The starting design is a 117-residue nanobody that lies against a largely helical stretch of its target, a DUF2383 domain-containing protein from Pseudomonadota. All structures here are models, and the effects on binding are predictions drawn from them, not measurements.

Target sequence: MASSRNTQEEPMYHRTLSATDARRLHGFLMVCEDGRQIYEEAAAQTDDPGLQKLLTDQASTRSKTINALKPRYELHSGEQLHHPRSVQGLLQQWCIELGQRFGSEHAALSVLFSQLEKLEDHTLNMLYKTIRQIESGLLAKELSEQIVLVLESHHRLKQLKATYRL

Starting nanobody: QVQLVESGGGLVQAGDSLRLSCAASGRTFSSYFEGWFRQAPGKERERVASIDLGDGSTDYADSVKGRFTISRDNAKRTLYLQMNTLKPEDTAVYYCAALLSDYKLYWGQGTQVTVSS

A model of the two together, with the target as the first chain:
């Protein structure tokens, strides 16, 4: 009757994720990778050193979340996380298209930050949804620990918009 | 300080029902969601049910769907788990959890539920 002692969970300290939890975690990580790349591209396309640093900090903050969660996914899959798409040029398209319509650099920046806010809202919503639906208590805790970083990123973006009068 | 306290656990027979309660104490909190997790011996803690306090949406583990119901009394600030048709595999320590407005996931100390054959 001590079957729990004989059928101990895997000898590793962490259980393998269920297929559903792995899929949910992967989906959130892809949103995070999109965000990181978007911030890096935005930083590369600006000449303002203060803005460049702030956007680089946004990318770095997103990297912290990716790095905190990526090992759980990679342990499950046995492979490195793969991000199959590039976001290069997307920000350039946003700025060029709408800047041409409004005819000013300030208007182009305003559009850029509006899109970045939508990205941050999406990221936060995906995080909450993922936490609520995750089966593993340990993974739910690890995901919840990332809320502070995602909210800090969102708050910094709003402060940046205010600073640049966007 | 926020403290979550579970009650209502115990020893029951297969097929019986139990209702667990979780009360929050300490400073006023706003919750994004609340939920129940359980941990059987030798297993990791797993979600049983959760409720979104904004729109009332609920989520259940497949193993408890149709048998367990999560609910919340907002006036009493008390979370409930109605557990019907209990099975021996439901034996675990049950924890309530809350994701609060300070962006931390809080856990209670747990209540033991034992279902004998």
């Amino acid at each position: 009757m001590a079957s729990s002692r004989n059928t101990q969970e895997e000898p590793m300290y962490h259980r393998t994720l269920s297929a559903t939890d792995a899929r949910r975690l992967h989906g959130f990580l892809m949103v995070c990778e999109d965000g990181r790349q978007i911030y890096e591209e935005a930083a590369a396309q600006t000449d303002d050193p203060g803005l460049q640093k702030l956007l680089t900090d946004q990318a770095s903050t997103r990297s912290k979340t990716i790095n905190a969660l990526k090992p759980r996914y990679e342990l499950h899959s046995g492979e490195q996380l793969h991000h199959p798409r590039s976001v290069q040029g997307l920000l350039q398209q946003w700025c060029i298209e709408l800047g041409q319509r409004f005819g000013s650099e300030h208007a182009a920046l305003s559009v850029l930050f509006s899109q970045l806010e939508k990205l941050e809202d999406h990221t936060l919503n995906m995080l909450y949804k993922t936490i609520r639906q995750i089966e593993s208590g340990l993974l739910a805790k690890e995901l919840s620990e990332q809320i502070v970083l995602v909210l800090e990123s969102h708050h910094r973006l709003k402060q940046l918009k205010a600073t640049y009068r966007l | 300080q926020v403290q979550l306290v579970e009650s209502g656990g115990g020893l029951v027979q297969a097929g019986d029902s139990l209702r667990l309660s979780c009360a929050a104490s300490g400073r006023t909190f706003s919750s994004y969601f609340e939920g129940w997790f359980r941990q059987a011996p030798g297993k990791e803690r797993e979600r049983v049910a959760s409720i979104d306090l904004g729109d009332g949406s609920t989520d259940y583990a497949d193993s408890v769907k149709g048998r367990f119901t999560i609910s919340r009394d907002n006036a009493k600030r008390t979370l409930y788990l109605q557990m019907n048709t209990l099975k021996p595999e439901d034996t675990a320590v049950y924890y309530c959890a809350a994701l609060l407005s300070d962006y931390k996931l809080y856990w209670g100390q747990g209540t033991q539920v034992t279902v004998s054959s």

Residues are numbered sequentially along each chain, not by an antibody scheme. The nanobody's CDR1 rests on target Tyr128, Ile131 and Arg132, while CDR2 holds that arginine with salt bridges. CDR3 lies against target Lys141, Ile147 and Leu151, and the framework hydrogen-bonds to the target segment from Gln133 to Gly137. Each round makes one substitution in the current lead, the best design so far.

What happens on changing leucine 105 to phenylalanine? This CDR3 leucine rests against target Lys141. The variant ranks about level with the starting design, which stays the lead. The ring meets target Ile131 and Ser144 instead, suggesting room for a larger nonpolar group but no clear benefit.

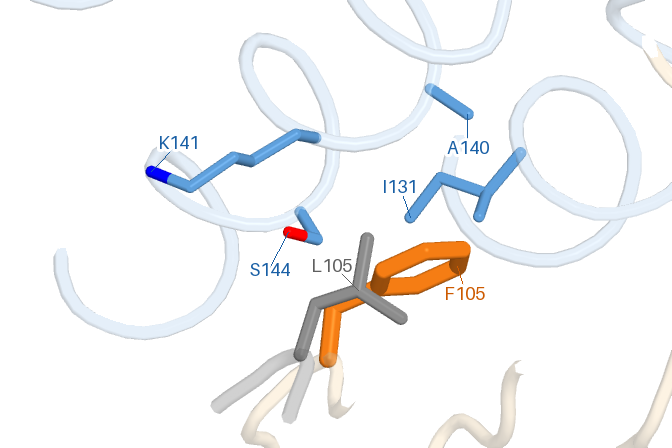
Leucine 105 to phenylalanine beside target Ile131, Ala140, Lys141 and Ser144, with the old side chain gray, the new one orange and target residues blue. Throughout, dashed lines are the polar contacts of just the one model drawn; the text follows the consensus of the predictions, so the two can differ.

How does the design respond to changing leucine 99 to alanine? Leu99, also in CDR3, sits against target Ile147. The result ranks far lower, and no reliable binding pose emerges. A methyl group is probably too small to replace the leucine's hydrophobic contact.

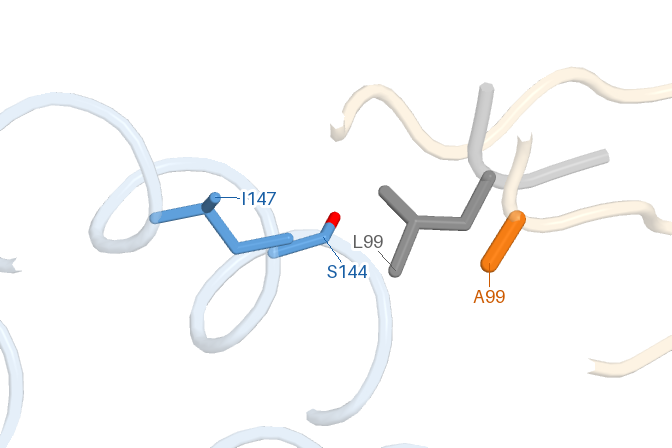
Leucine 99 to alanine, near target Ser144 and Ile147.

What about leucine 99 to arginine, at the same contact with target Ile147? This too ranks far lower, with the complex left uncertain. Arginine has ample length, but its charge likely suits the nonpolar neighbor poorly.

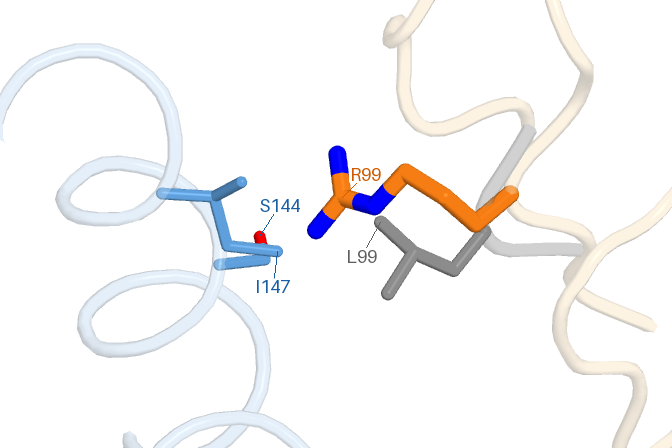
Leucine 99 to arginine, overlaid on the earlier design's pose, with target Ser144 and Ile147.

And leucine 99 to threonine, again facing target Ile147? The variant falls far below the lead and has no dependable pose. Threonine is shorter and more polar, so all three substitutions point to a need for nonpolar bulk here.

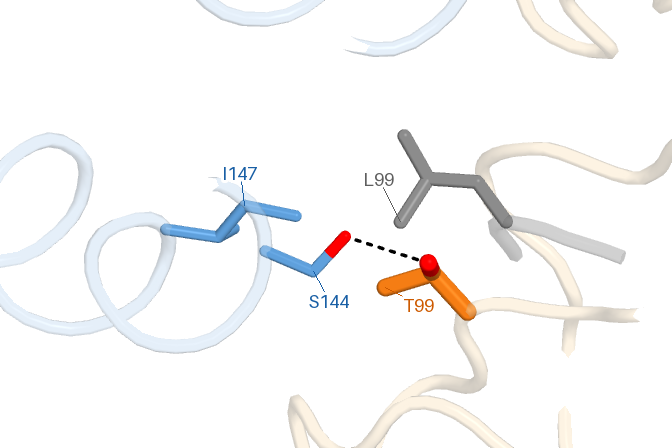
Leucine 99 to threonine, alongside target Ser144 and Ile147.

What follows from changing serine 50 to histidine? This CDR2 serine hydrogen-bonds to the backbone of target Arg132. The design ranks much lower and cannot be placed on the target with confidence. A ring may be too bulky where a small hydroxyl approaches the target's main chain.

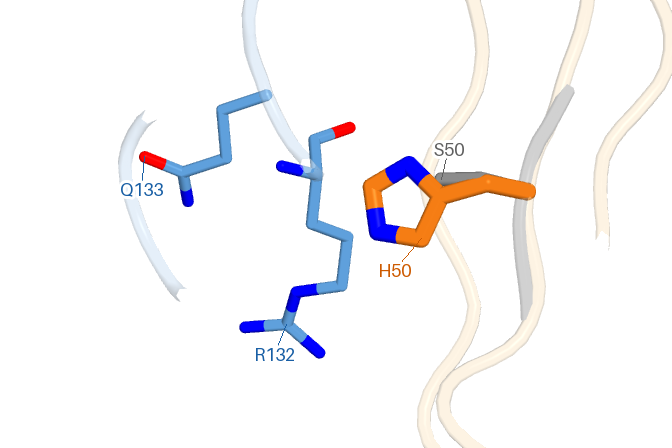
Serine 50 to histidine, superimposed on the earlier design's pose, with target Arg132 and Gln133.

How does leucine 105 to valine fare, where the leucine touches target Lys141? It ranks far lower, without a convincing pose. Valine is nonpolar but shorter, and may not reach across to the target helix.

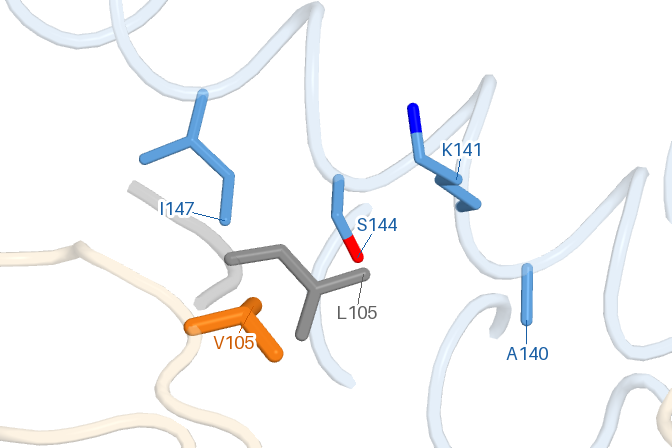
Leucine 105 to valine, with target Ala140, Lys141, Ser144 and Ile147.

What is the effect of aspartate 52 to phenylalanine? Asp52 in CDR2 lies against target Arg132 and forms a salt bridge with it. The ranking drops sharply, and the pose becomes uncertain. Although aromatic rings can stack on arginine, this one probably cannot make up for the missing negative charge.

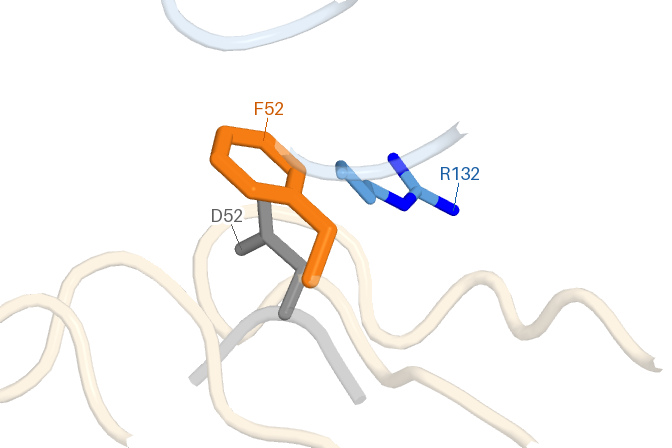
Aspartate 52 to phenylalanine, next to target Arg132.

Where does leucine 105 to histidine leave the design? The leucine being replaced is the one against target Lys141. The variant ranks far lower and yields no trustworthy complex. Since phenylalanine is tolerated, histidine's polarity is a likelier problem than its ring.

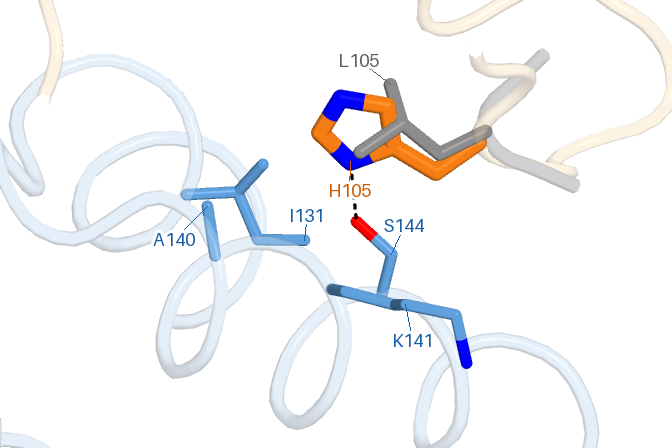
Leucine 105 to histidine, among target Ile131, Ala140, Lys141 and Ser144.

What comes of serine 57 to leucine? This CDR2 serine only grazes target Arg132. The design ranks lower, and its placement is unreliable. So faint a contact does little to explain the loss, though a larger, greasy side chain may disturb the polar cluster around the arginine.

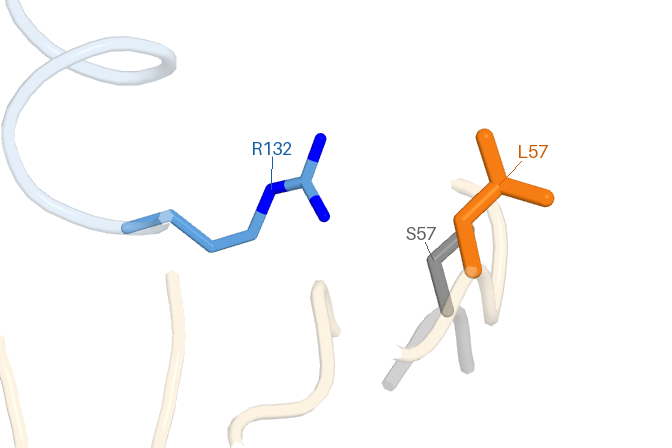
Serine 57 to leucine, near target Arg132.

How about leucine 105 to glutamine, at the contact with target Lys141? It ranks well below the lead, a large drop, with no settled pose. Glutamine is roughly leucine's size, which again suggests that polarity is unwelcome here.

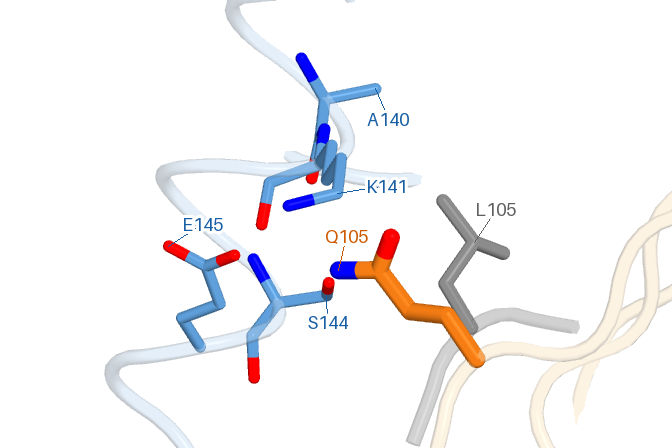
Leucine 105 to glutamine, placed on the earlier design's pose, with target Ala140, Lys141, Ser144 and Glu145.

What happens with tyrosine 32 to leucine? Tyr32 in CDR1 leans on target Tyr128. The variant ranks higher and becomes the current lead. Leu32 keeps that contact and adds a hydrogen bond from its backbone to Tyr128. The nanobody's Phe33 and Asp52 now press against the same tyrosine, with Asp52 also hydrogen-bonding to it. The smaller side chain seems to let both loops close around the target's ring.

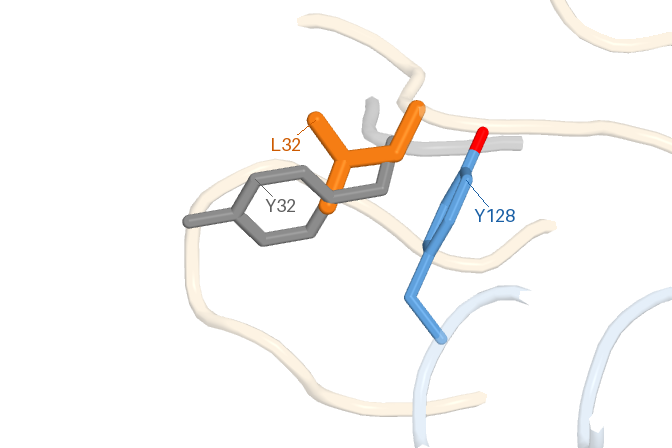
Tyrosine 32 to leucine, against target Tyr128.

With Leu32 carried forward, how does leucine 105 to serine do? In this lead, Leu105 rests on target Ser144. The variant ranks far lower, and no pose can be trusted. Small and polar, serine presumably combines the drawbacks already seen at this position.

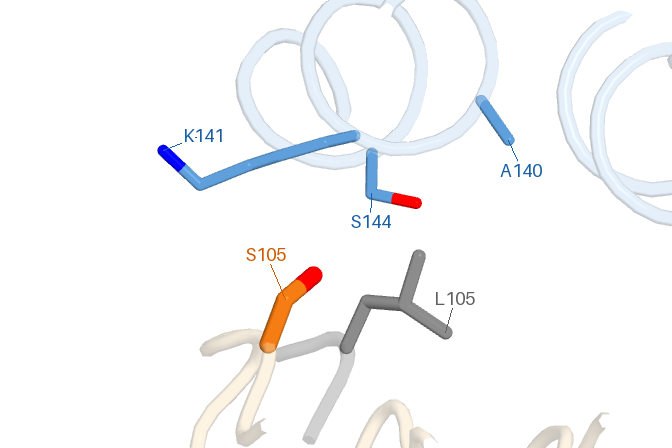
Leucine 105 to serine, with target Ala140, Lys141 and Ser144.

And leucine 105 to methionine, at that same contact with target Ser144? It ranks lower. Methionine still touches Ser144, but the nanobody's Asp52 no longer lies against target Tyr128. A long nonpolar chain appears sufficient to preserve a pose, though this flexible one may seat the nanobody less well than leucine or phenylalanine.

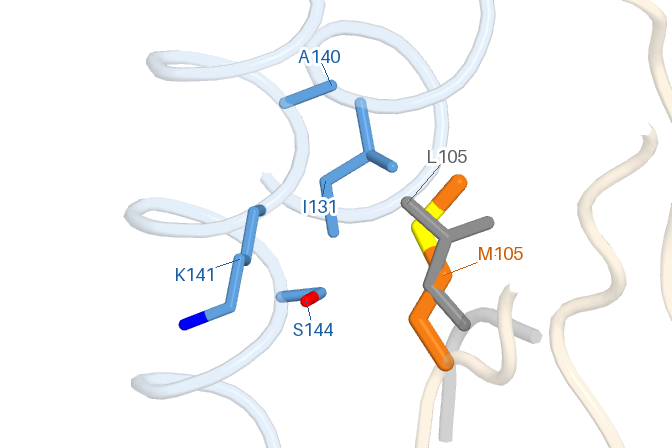
Leucine 105 to methionine, beside target Ile131, Ala140, Lys141 and Ser144.

What does glutamate 34 to aspartate do? Glu34 in CDR1 has no consistent contact with the target. The design ranks far higher and takes over as the current lead. Asp34 makes no consistent contact either, but the interface shifts around it. The nanobody's Asp55 gains a salt bridge with target Lys129, and its Tyr103 now meets target Leu124 and Tyr128. Meanwhile, Leu32 loses its backbone hydrogen bond to Tyr128, and Leu99 leaves target Ile147. The effect appears indirect: the shorter side chain may let the loops settle differently, though the contacts do not show how.

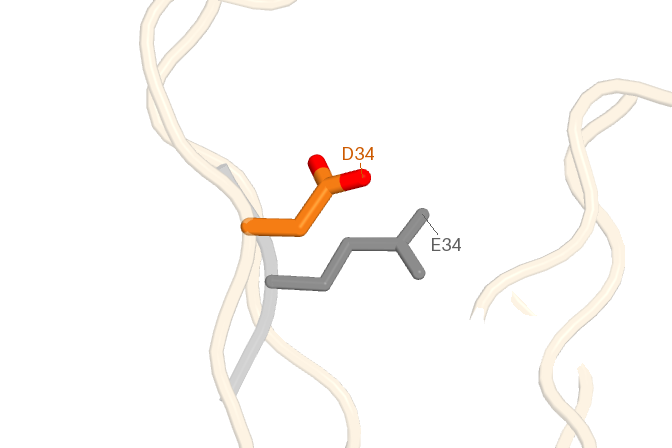
Glutamate 34 to aspartate, with no target residue close enough to be drawn.

With Leu32 and Asp34 in place, what about aspartate 59 to glutamate? Asp59 in CDR2 forms a salt bridge with target Arg132. The variant ranks far lower, so the lead stands. Glu59 only brushes target Arg132 and Gln133. The nanobody's Ser57 gains a hydrogen bond to Arg132 and Leu32 regains its backbone bond to target Tyr128, but the Asp55 bridge to Lys129 and the Tyr103 contact with Tyr128 disappear. The charge is unchanged, so the extra length probably spoils the salt bridge's geometry.

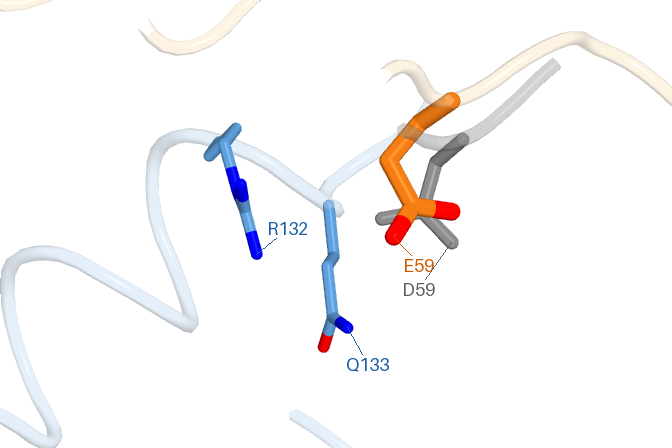
Aspartate 59 to glutamate, near target Arg132 and Gln133.

The best design overall carries tyrosine 32 to leucine and glutamate 34 to aspartate. It ranks far higher than the start, and its interface is predicted with confidence.

Final nanobody: QVQLVESGGGLVQAGDSLRLSCAASGRTFSSLFDGWFRQAPGKERERVASIDLGDGSTDYADSVKGRFTISRDNAKRTLYLQMNTLKPEDTAVYYCAALLSDYKLYWGQGTQVTVSS

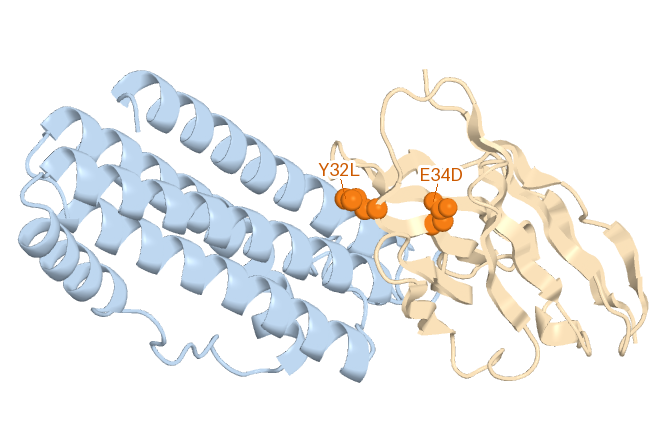
The whole final complex, with the target pale blue, the nanobody pale orange and the side chains that differ from the start as orange spheres.

For this target, the predictions favor short acidic side chains facing Arg132 and Lys129, supplied by the nanobody's Asp52, Asp55 and Asp59, with small serines at 50 and 57. They also favor surrounding target Tyr128, which the nanobody's Leu32, Asp52, Leu99 and Tyr103 all touch in the final model. Tyr103 also covers target Leu124, Ile147 and Leu151, and Phe33 lies on target Ile131 and Arg132. The framework's Glu44, Arg45 and Arg47 keep their hydrogen bonds to the target segment from Gln133 to Gly137, though no round tests them.

Nanobody positions 99 and 105 need sizable nonpolar side chains: leucine serves at both, and phenylalanine does about as well at 105. Just off the interface, position 34 does better with aspartate than glutamate. The predictions disfavor small or polar residues at 99 and 105, arginine at 99, methionine at 105, added bulk at 50 or 57, losing the acid at 52 and lengthening the one at 59.